# Mutational analysis of a minibinder against a thioesterase domain-containing protein

The starting design is a helical minibinder of 63 residues, with no reliably predicted position on its target, a thioesterase domain-containing protein. All structures and binding effects described here are computed, so experiments might show otherwise.

Target sequence, possibly a single domain of the protein: MSTISDHAAAHSRALLEHAYQRYCGLEMLEQSPGQCTCRLTVNADIDNLSQTLHGGVIYSMLDVTSMLATLPLLGPDEYALTNSFNTLLLSATPRDTEVLFHAKVIRDGRNLMFTQAEAWRVNADGSQTRIASAQLSKFRLKREW

Starting binder sequence: ESEEKREAKKFLKFLFSDDEEVREQAVKEFDPNTLQNALKYFALQFSDEEWDIFDKLVELMLQ

The predicted pose of the binder on its target:
């Protein structure tokens, strides 16, 4: 049984229900301490002129999924700020395609958290193709007072 | 191999050196861009001890 604290669950809900995540159609499928999987379906609101998933949405949802993997590892008076994001976009994804975002925390340090994230499209034949990868670092910070 | 990757590798060799003077020089000459490049190219290869050293460097940076 996964033990997600009340404060982590509340913060995760707030993040997922924020207007940008709702606009992009992001849904969380699984969350445990240090891991998260999300999904969306490419539609006309989040594609580009070539009718493929906008690269900026991929960047954003990799970051969001990485934070959702991170939140259960934070104490109630802590927060994390992404300070480094490195990504490769590997393949285009057409409209009406499901995309999965996977993130895992590789290092859960007192000051530095490091995550790895990937995006995968689900092809019509059921196979999956990796469309992006990312490495992120985040500063673990404590609220004063 | 790019110049920024070579510089990041050199920084890490100094930061993880057994020689205290070499380690102190790496900390003194610390450059945030080199830290970012070290994470970009080498973070997945760090041992637990190397991560702890790196975490300590971040602590100094945030002061």

Each design is made from, and compared with, the template: the best design so far, initially the starting sequence. All mutations are in the binder, and target residues are identified as such.

## 1. K56Y

K56, in helix 4, has no assignable target partners. Its replacement by tyrosine is predicted to be neutral, and the template is unchanged. The binder still lacks a dependable placement, so no contacts can be given for the new ring.

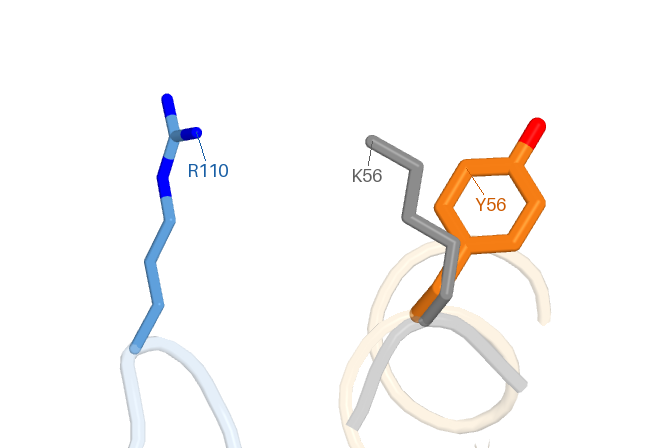
K56Y near target R110, with the old side chain in gray, the new one in orange and target residues in blue. Only one of the repeated predictions is pictured each time, with dashes for its possible hydrogen bonds; only those that persist from model to model count as bonds in the text.

## 2. P32L

Leucine replaces P32 in helix 3, whose contacts are likewise undefined. The modelled interface improves, and P32L is carried forward. The binder now takes a defined position, with helices 3 and 4 against the target's strands and an adjoining loop. L32 only grazes target N83 and F139, so the benefit may come less from direct contact than from relieving proline's constraint on the backbone.

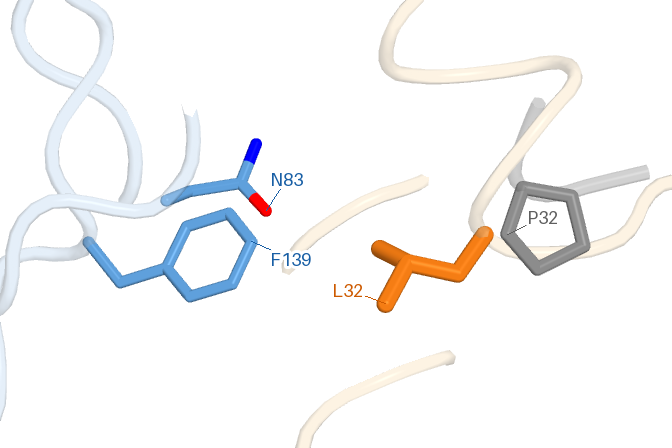
P32L with target N83 and F139.

## 3. L39K

L39 in helix 3 rests against target L112 and is changed to lysine. This design is predicted to bind far worse and is set aside. It can no longer be placed reliably, probably because a charged amine is costly to bury where two leucines met.

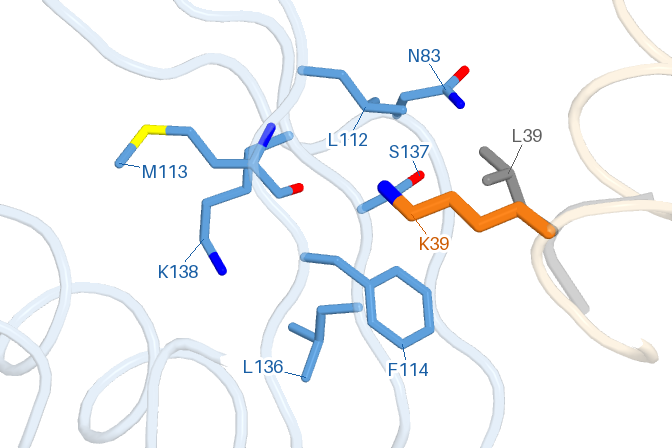
L39K overlaid on the template's pose, with target residues including L112, F114 and S137.

## 4. L44V

Valine shortens L44, a helix 3 residue in contact with target F114 and Q116. The mutation is predicted to be deleterious, and leucine stays. V44 still meets target F114 but no longer reaches Q116. The shorter reach is a likely cause, perhaps compounded by valine's weaker preference for helices.

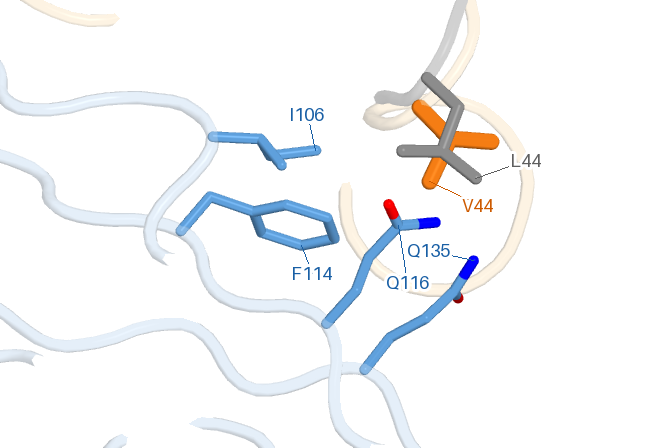
L44V with target I106, F114, Q116 and Q135.

## 5. E59T and L62I

Both mutations lie in helix 4, where E59 leans on target N111 and L62 covers target F139 and L141. The modelled interface deteriorates, and neither is kept. The binder's position becomes uncertain. Threonine and isoleucine both branch close to the backbone, which could disturb the helix or its fit, but their effects cannot be separated.

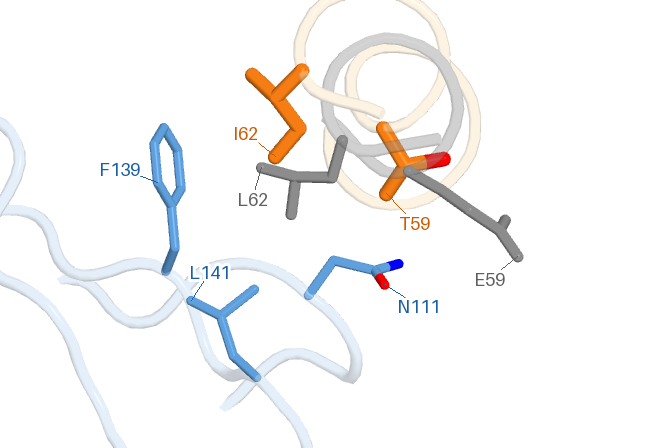
E59T and L62I with target N111, F139 and L141.

## 6. K40T

K40 in helix 3 lies against target N86. With threonine in its place, the design is predicted to bind worse, so the template stands. T40 keeps that contact and adds a hydrogen bond to the same residue. Elsewhere, binder D55 gains contact with target G109, while binder D52 loses its salt bridge to target R107. The gains apparently do not make up for losing the lysine and this charge pair.

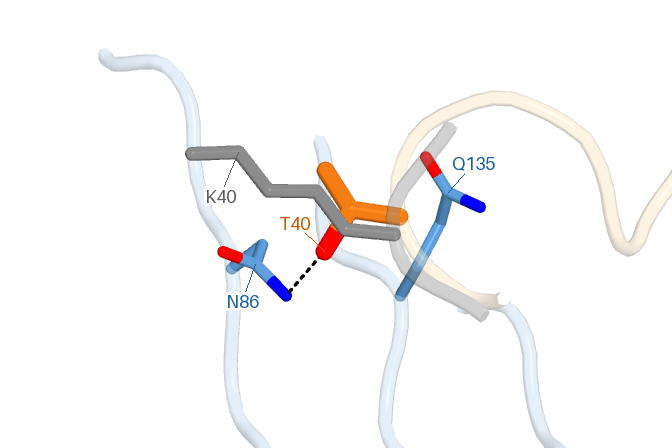
K40T with target N86 and Q135.

## 7. K40I

The same lysine, next to target N86, is changed to isoleucine. This mutation is predicted to be strongly deleterious and is discarded. No trustworthy arrangement of the complex emerges. A branched, wholly nonpolar side chain may be a poor match for this polar part of the target.

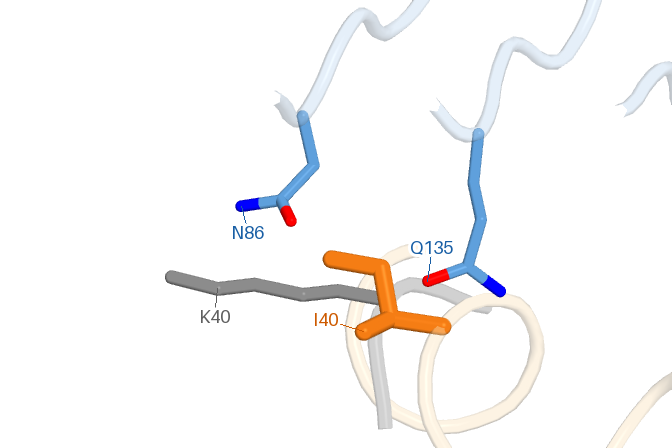
K40I beside target N86 and Q135.

## 8. K40L

Leucine now takes the place of K40 opposite target N86. The modelled interface deteriorates, and lysine is retained. L40 touches target N86, a backbone hydrogen bond links it to target Q135, and binder D55 gains contact with target G109. These contacts do not explain the decline. Since leucine suits helices well, the shared shortcoming of threonine, isoleucine and leucine may be their lack of lysine's length or charge.

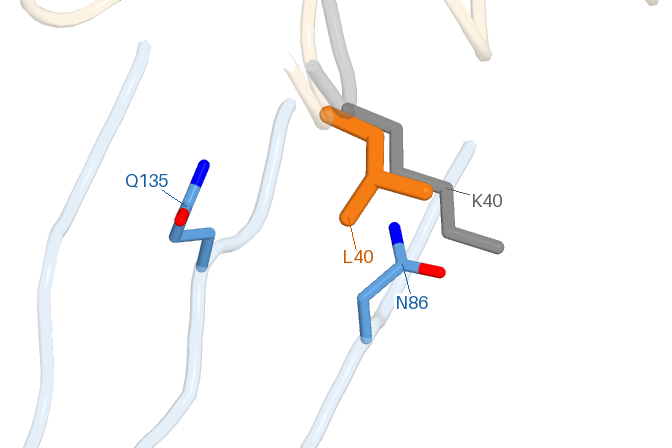
K40L alongside target N86 and Q135.

## 9. V58W

V58 in helix 4 sits among target N111, L112 and F139. Substituting tryptophan gives a design that is predicted to bind much worse and is not kept. The binder loses its defined position, plausibly because the large double ring cannot fit a space suited to valine.

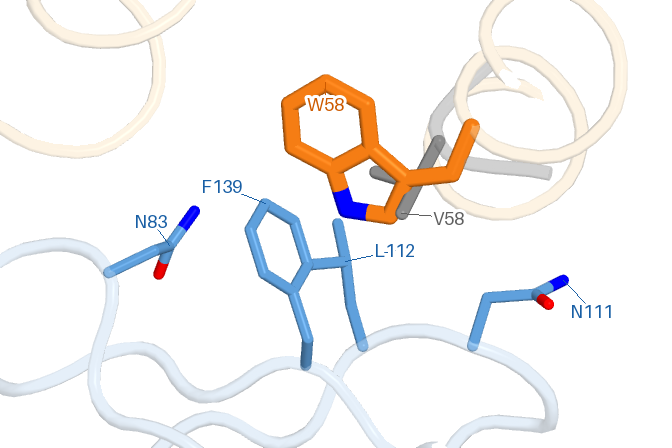
V58W with target N83, N111, L112 and F139.

## 10. V58F

Phenylalanine replaces the same valine between target N111, L112 and F139. The modelled interface deteriorates sharply, leaving V58 in the template. Again the placement is too uncertain to assign contacts. Both aromatic substitutions suggest that this site has little room for extra bulk, even when it is hydrophobic.

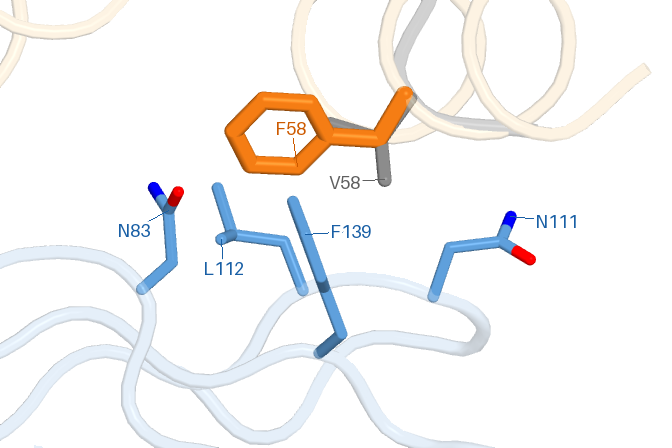
V58F among target N83, N111, L112 and F139.

## 11. L39P and K40R

This design alters neighbours in helix 3: L39, which touches target L112, and K40, which touches target N86. The pair is predicted to be highly deleterious and is dropped. No reliable binding geometry remains. Proline within a helix removes a backbone hydrogen bond and is the likelier cause, although arginine, which preserves the charge, is not tested alone.

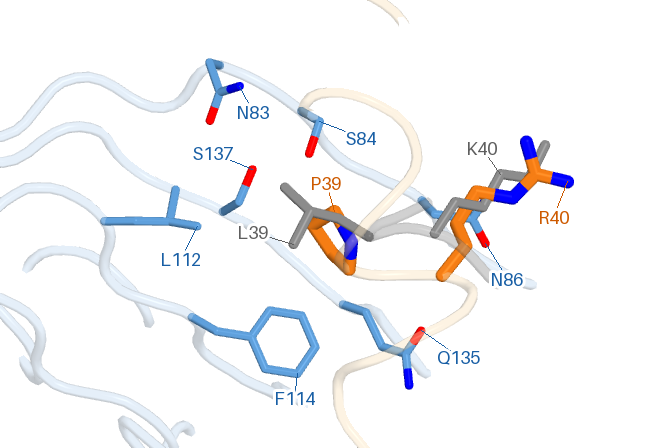
L39P and K40R with target residues including N86, L112, F114 and Q135.

## 12. L32F and F54L

L32 in helix 3 lightly brushes target N83 and F139, and F54 in helix 4 just reaches target L112. Exchanging their residue types is predicted to be neutral, so the template remains as it is. F32 settles against target F139, L54 stays in marginal contact with target L112, and binder D55 gains contact with target G109. The added packing may count for little, or the mutations may offset each other.

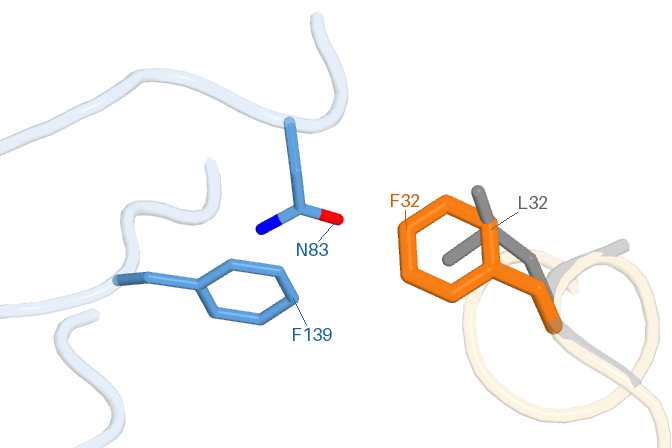
L32F with target N83 and F139.

## 13. A43L

A43 in helix 3, which faces the ring of target F114, is enlarged to leucine. The design is predicted to bind far worse, and alanine is kept. The binder no longer docks convincingly. Alanine's methyl group probably permits a close approach of helix to strand that leucine obstructs.

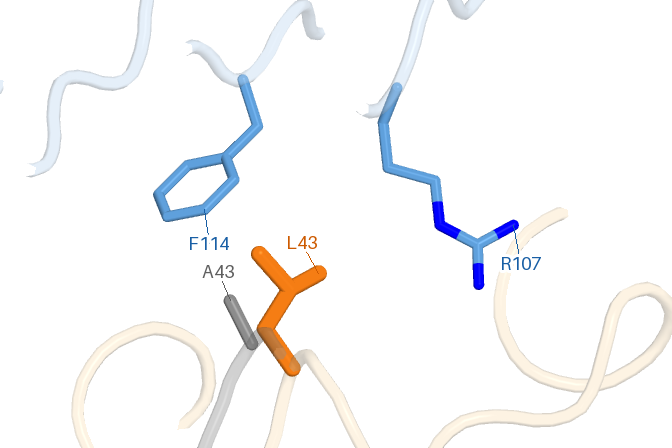
A43L with target R107 and F114.

## 14. D55N and M61E

Both positions belong to helix 4. D55 nestles against target R110 and N111, hydrogen-bonding to the backbone of target R110, N111 and L112 and also to the N111 side chain. M61 lies on target F139. With asparagine and glutamate in their respective places, the modelled interface deteriorates severely, and the template is unchanged.

The new contacts cannot be established. Asparagine replaces one carboxylate oxygen with a hydrogen-bond donor, which should suit backbone NH groups less well, while glutamate brings a charge to a hydrophobic contact. Either or both could be responsible.

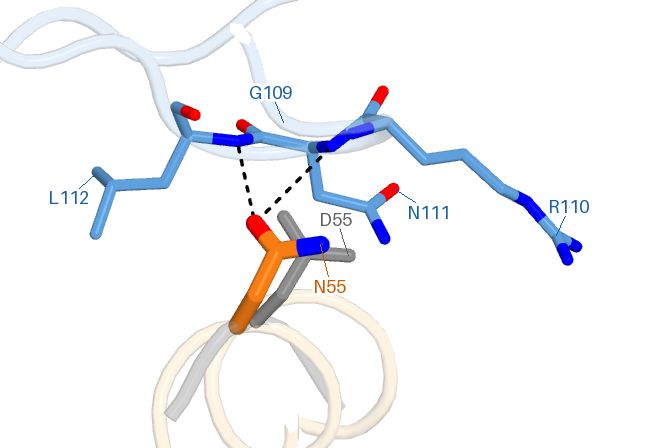
D55N with target G109, R110, N111 and L112.

## 15. F54M

F54 in helix 4, in glancing contact with target L112, becomes methionine. This design is predicted to bind far better and becomes the template. M54 also only skims target L112, while binder D55 gains contact with target G109. That gain appears without benefit in designs 6, 8 and 12, so contacts alone do not explain the result. Flexible methionine may let the binder's helices settle together more favorably.

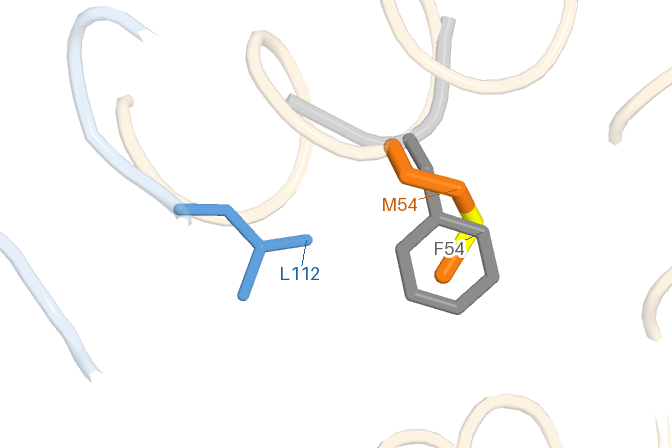
F54M with target L112.

## 16. F14L

F14 in helix 1 makes no persistent contact with the target. Changing it to leucine is predicted to be neutral, and the mutation is not carried forward. L14 has no lasting target partner either, consistent with a tolerated hydrophobic exchange away from the interface.

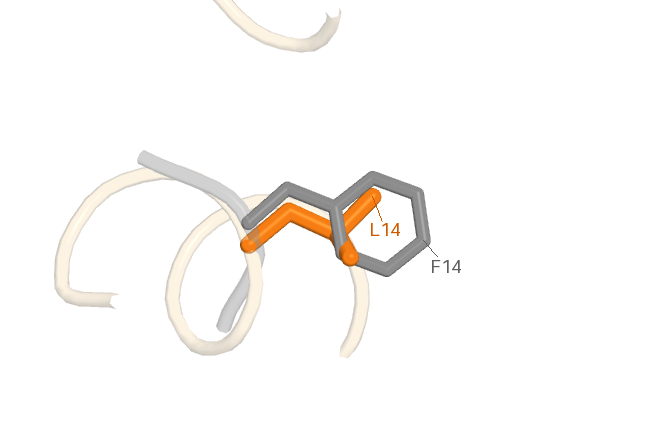
F14L, with no target residue near enough to be drawn.

## 17. D55F and L62Y

Aromatic residues enter two sites in helix 4. D55 lies along target G109, R110 and N111 and hydrogen-bonds to the target segment from R110 to L112, while L62 contacts target F139 and L141. The combination is predicted to be strongly deleterious and is rejected. The binder's placement becomes unreliable. Phenylalanine cannot reproduce aspartate's hydrogen bonds, a plausible cause, but the bulkier tyrosine may contribute too.

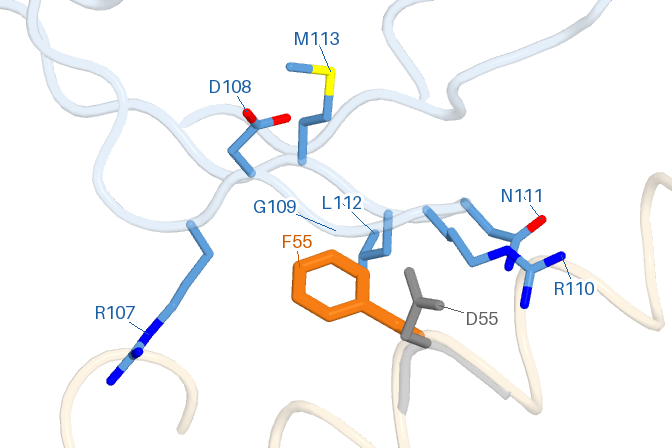
D55F overlaid on the template's pose, with target residues R107 through M113.

## 18. L35F and D48E

L35 in helix 3 contacts target F139, and D48 in helix 4 forms a salt bridge with target R107. Introducing phenylalanine and glutamate together is predicted to be beneficial, and both are kept. F35 rests on target L112 instead of F139, and E48 preserves the salt bridge. Binder L44 loses contact with target F114, as does binder E59 with target N111. The ring may cover the hydrophobic surface better, or the longer acid may reach the arginine more comfortably, but neither mutation can be credited alone.

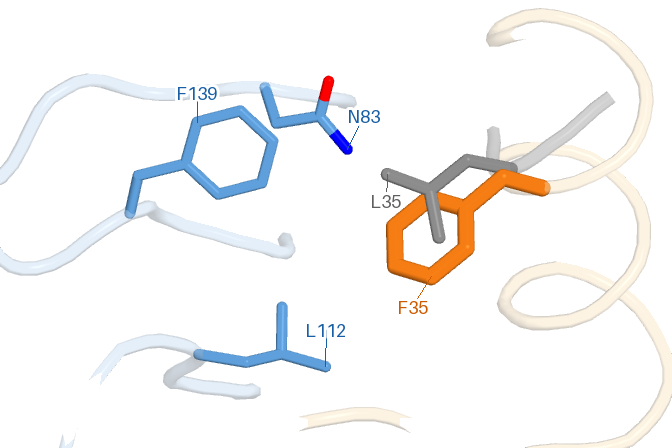
L35F with target N83, L112 and F139.

## The final design and what the target favors

Design 18 is the best overall. It carries P32L, L35F, D48E and F54M, has a confidently modelled interface, and is predicted to bind far better than the starting design.

Final binder sequence: ESEEKREAKKFLKFLFSDDEEVREQAVKEFDLNTFQNALKYFALQFSEEEWDIMDKLVELMLQ

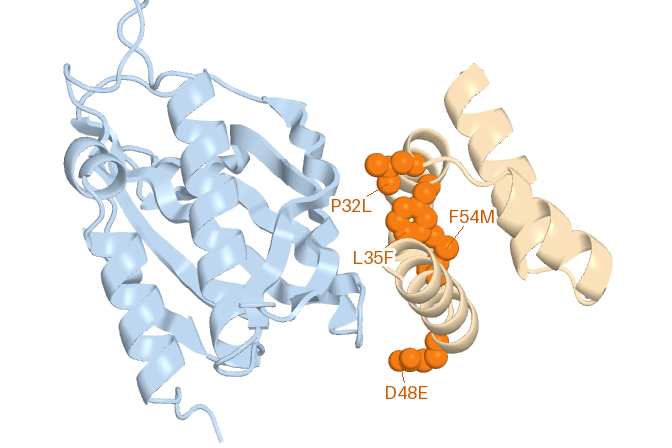
The whole final complex, with the target in pale blue, the binder in pale orange and side chains that differ from the start as orange spheres.

The predictions favor a closely fitted hydrophobic face on binder helices 3 and 4, covering target L112, F114, F139 and L141. Binder F35, L39, W51 and V58 surround target L112, and binder A43 and W51 meet target F114. Binder V58 and M61 cover target F139, while binder L62 reaches target L141. Size appears to matter along with hydrophobicity: position 43 favors a small side chain, 58 a compact one, and 44 a leucine long enough to reach target Q116.

Polar contacts border this face. Binder D55 hydrogen-bonds to the target segment from R110 to L112, which suggests keeping aspartate, although it is only mutated in combination. Acidic residues at binder positions 48 and 52 pair with target R107, and binder Q36 hydrogen-bonds to target N83. Beside target N86, lysine is preferred at binder position 40 over threonine, isoleucine or leucine. The roles of binder Q36, W51 and D52 rest on modelled contacts, as none is mutated.

At the margins of the interface, the predictions favor leucine at binder position 32 and methionine at 54, possibly through effects on the binder's own structure. They disfavor a charge at position 39, extra bulk at 43 and aromatic rings at 58. With less certainty, because the evidence comes from paired mutations, they also argue against proline at 39, a charge at 61, and branching close to the backbone at 59 and 62.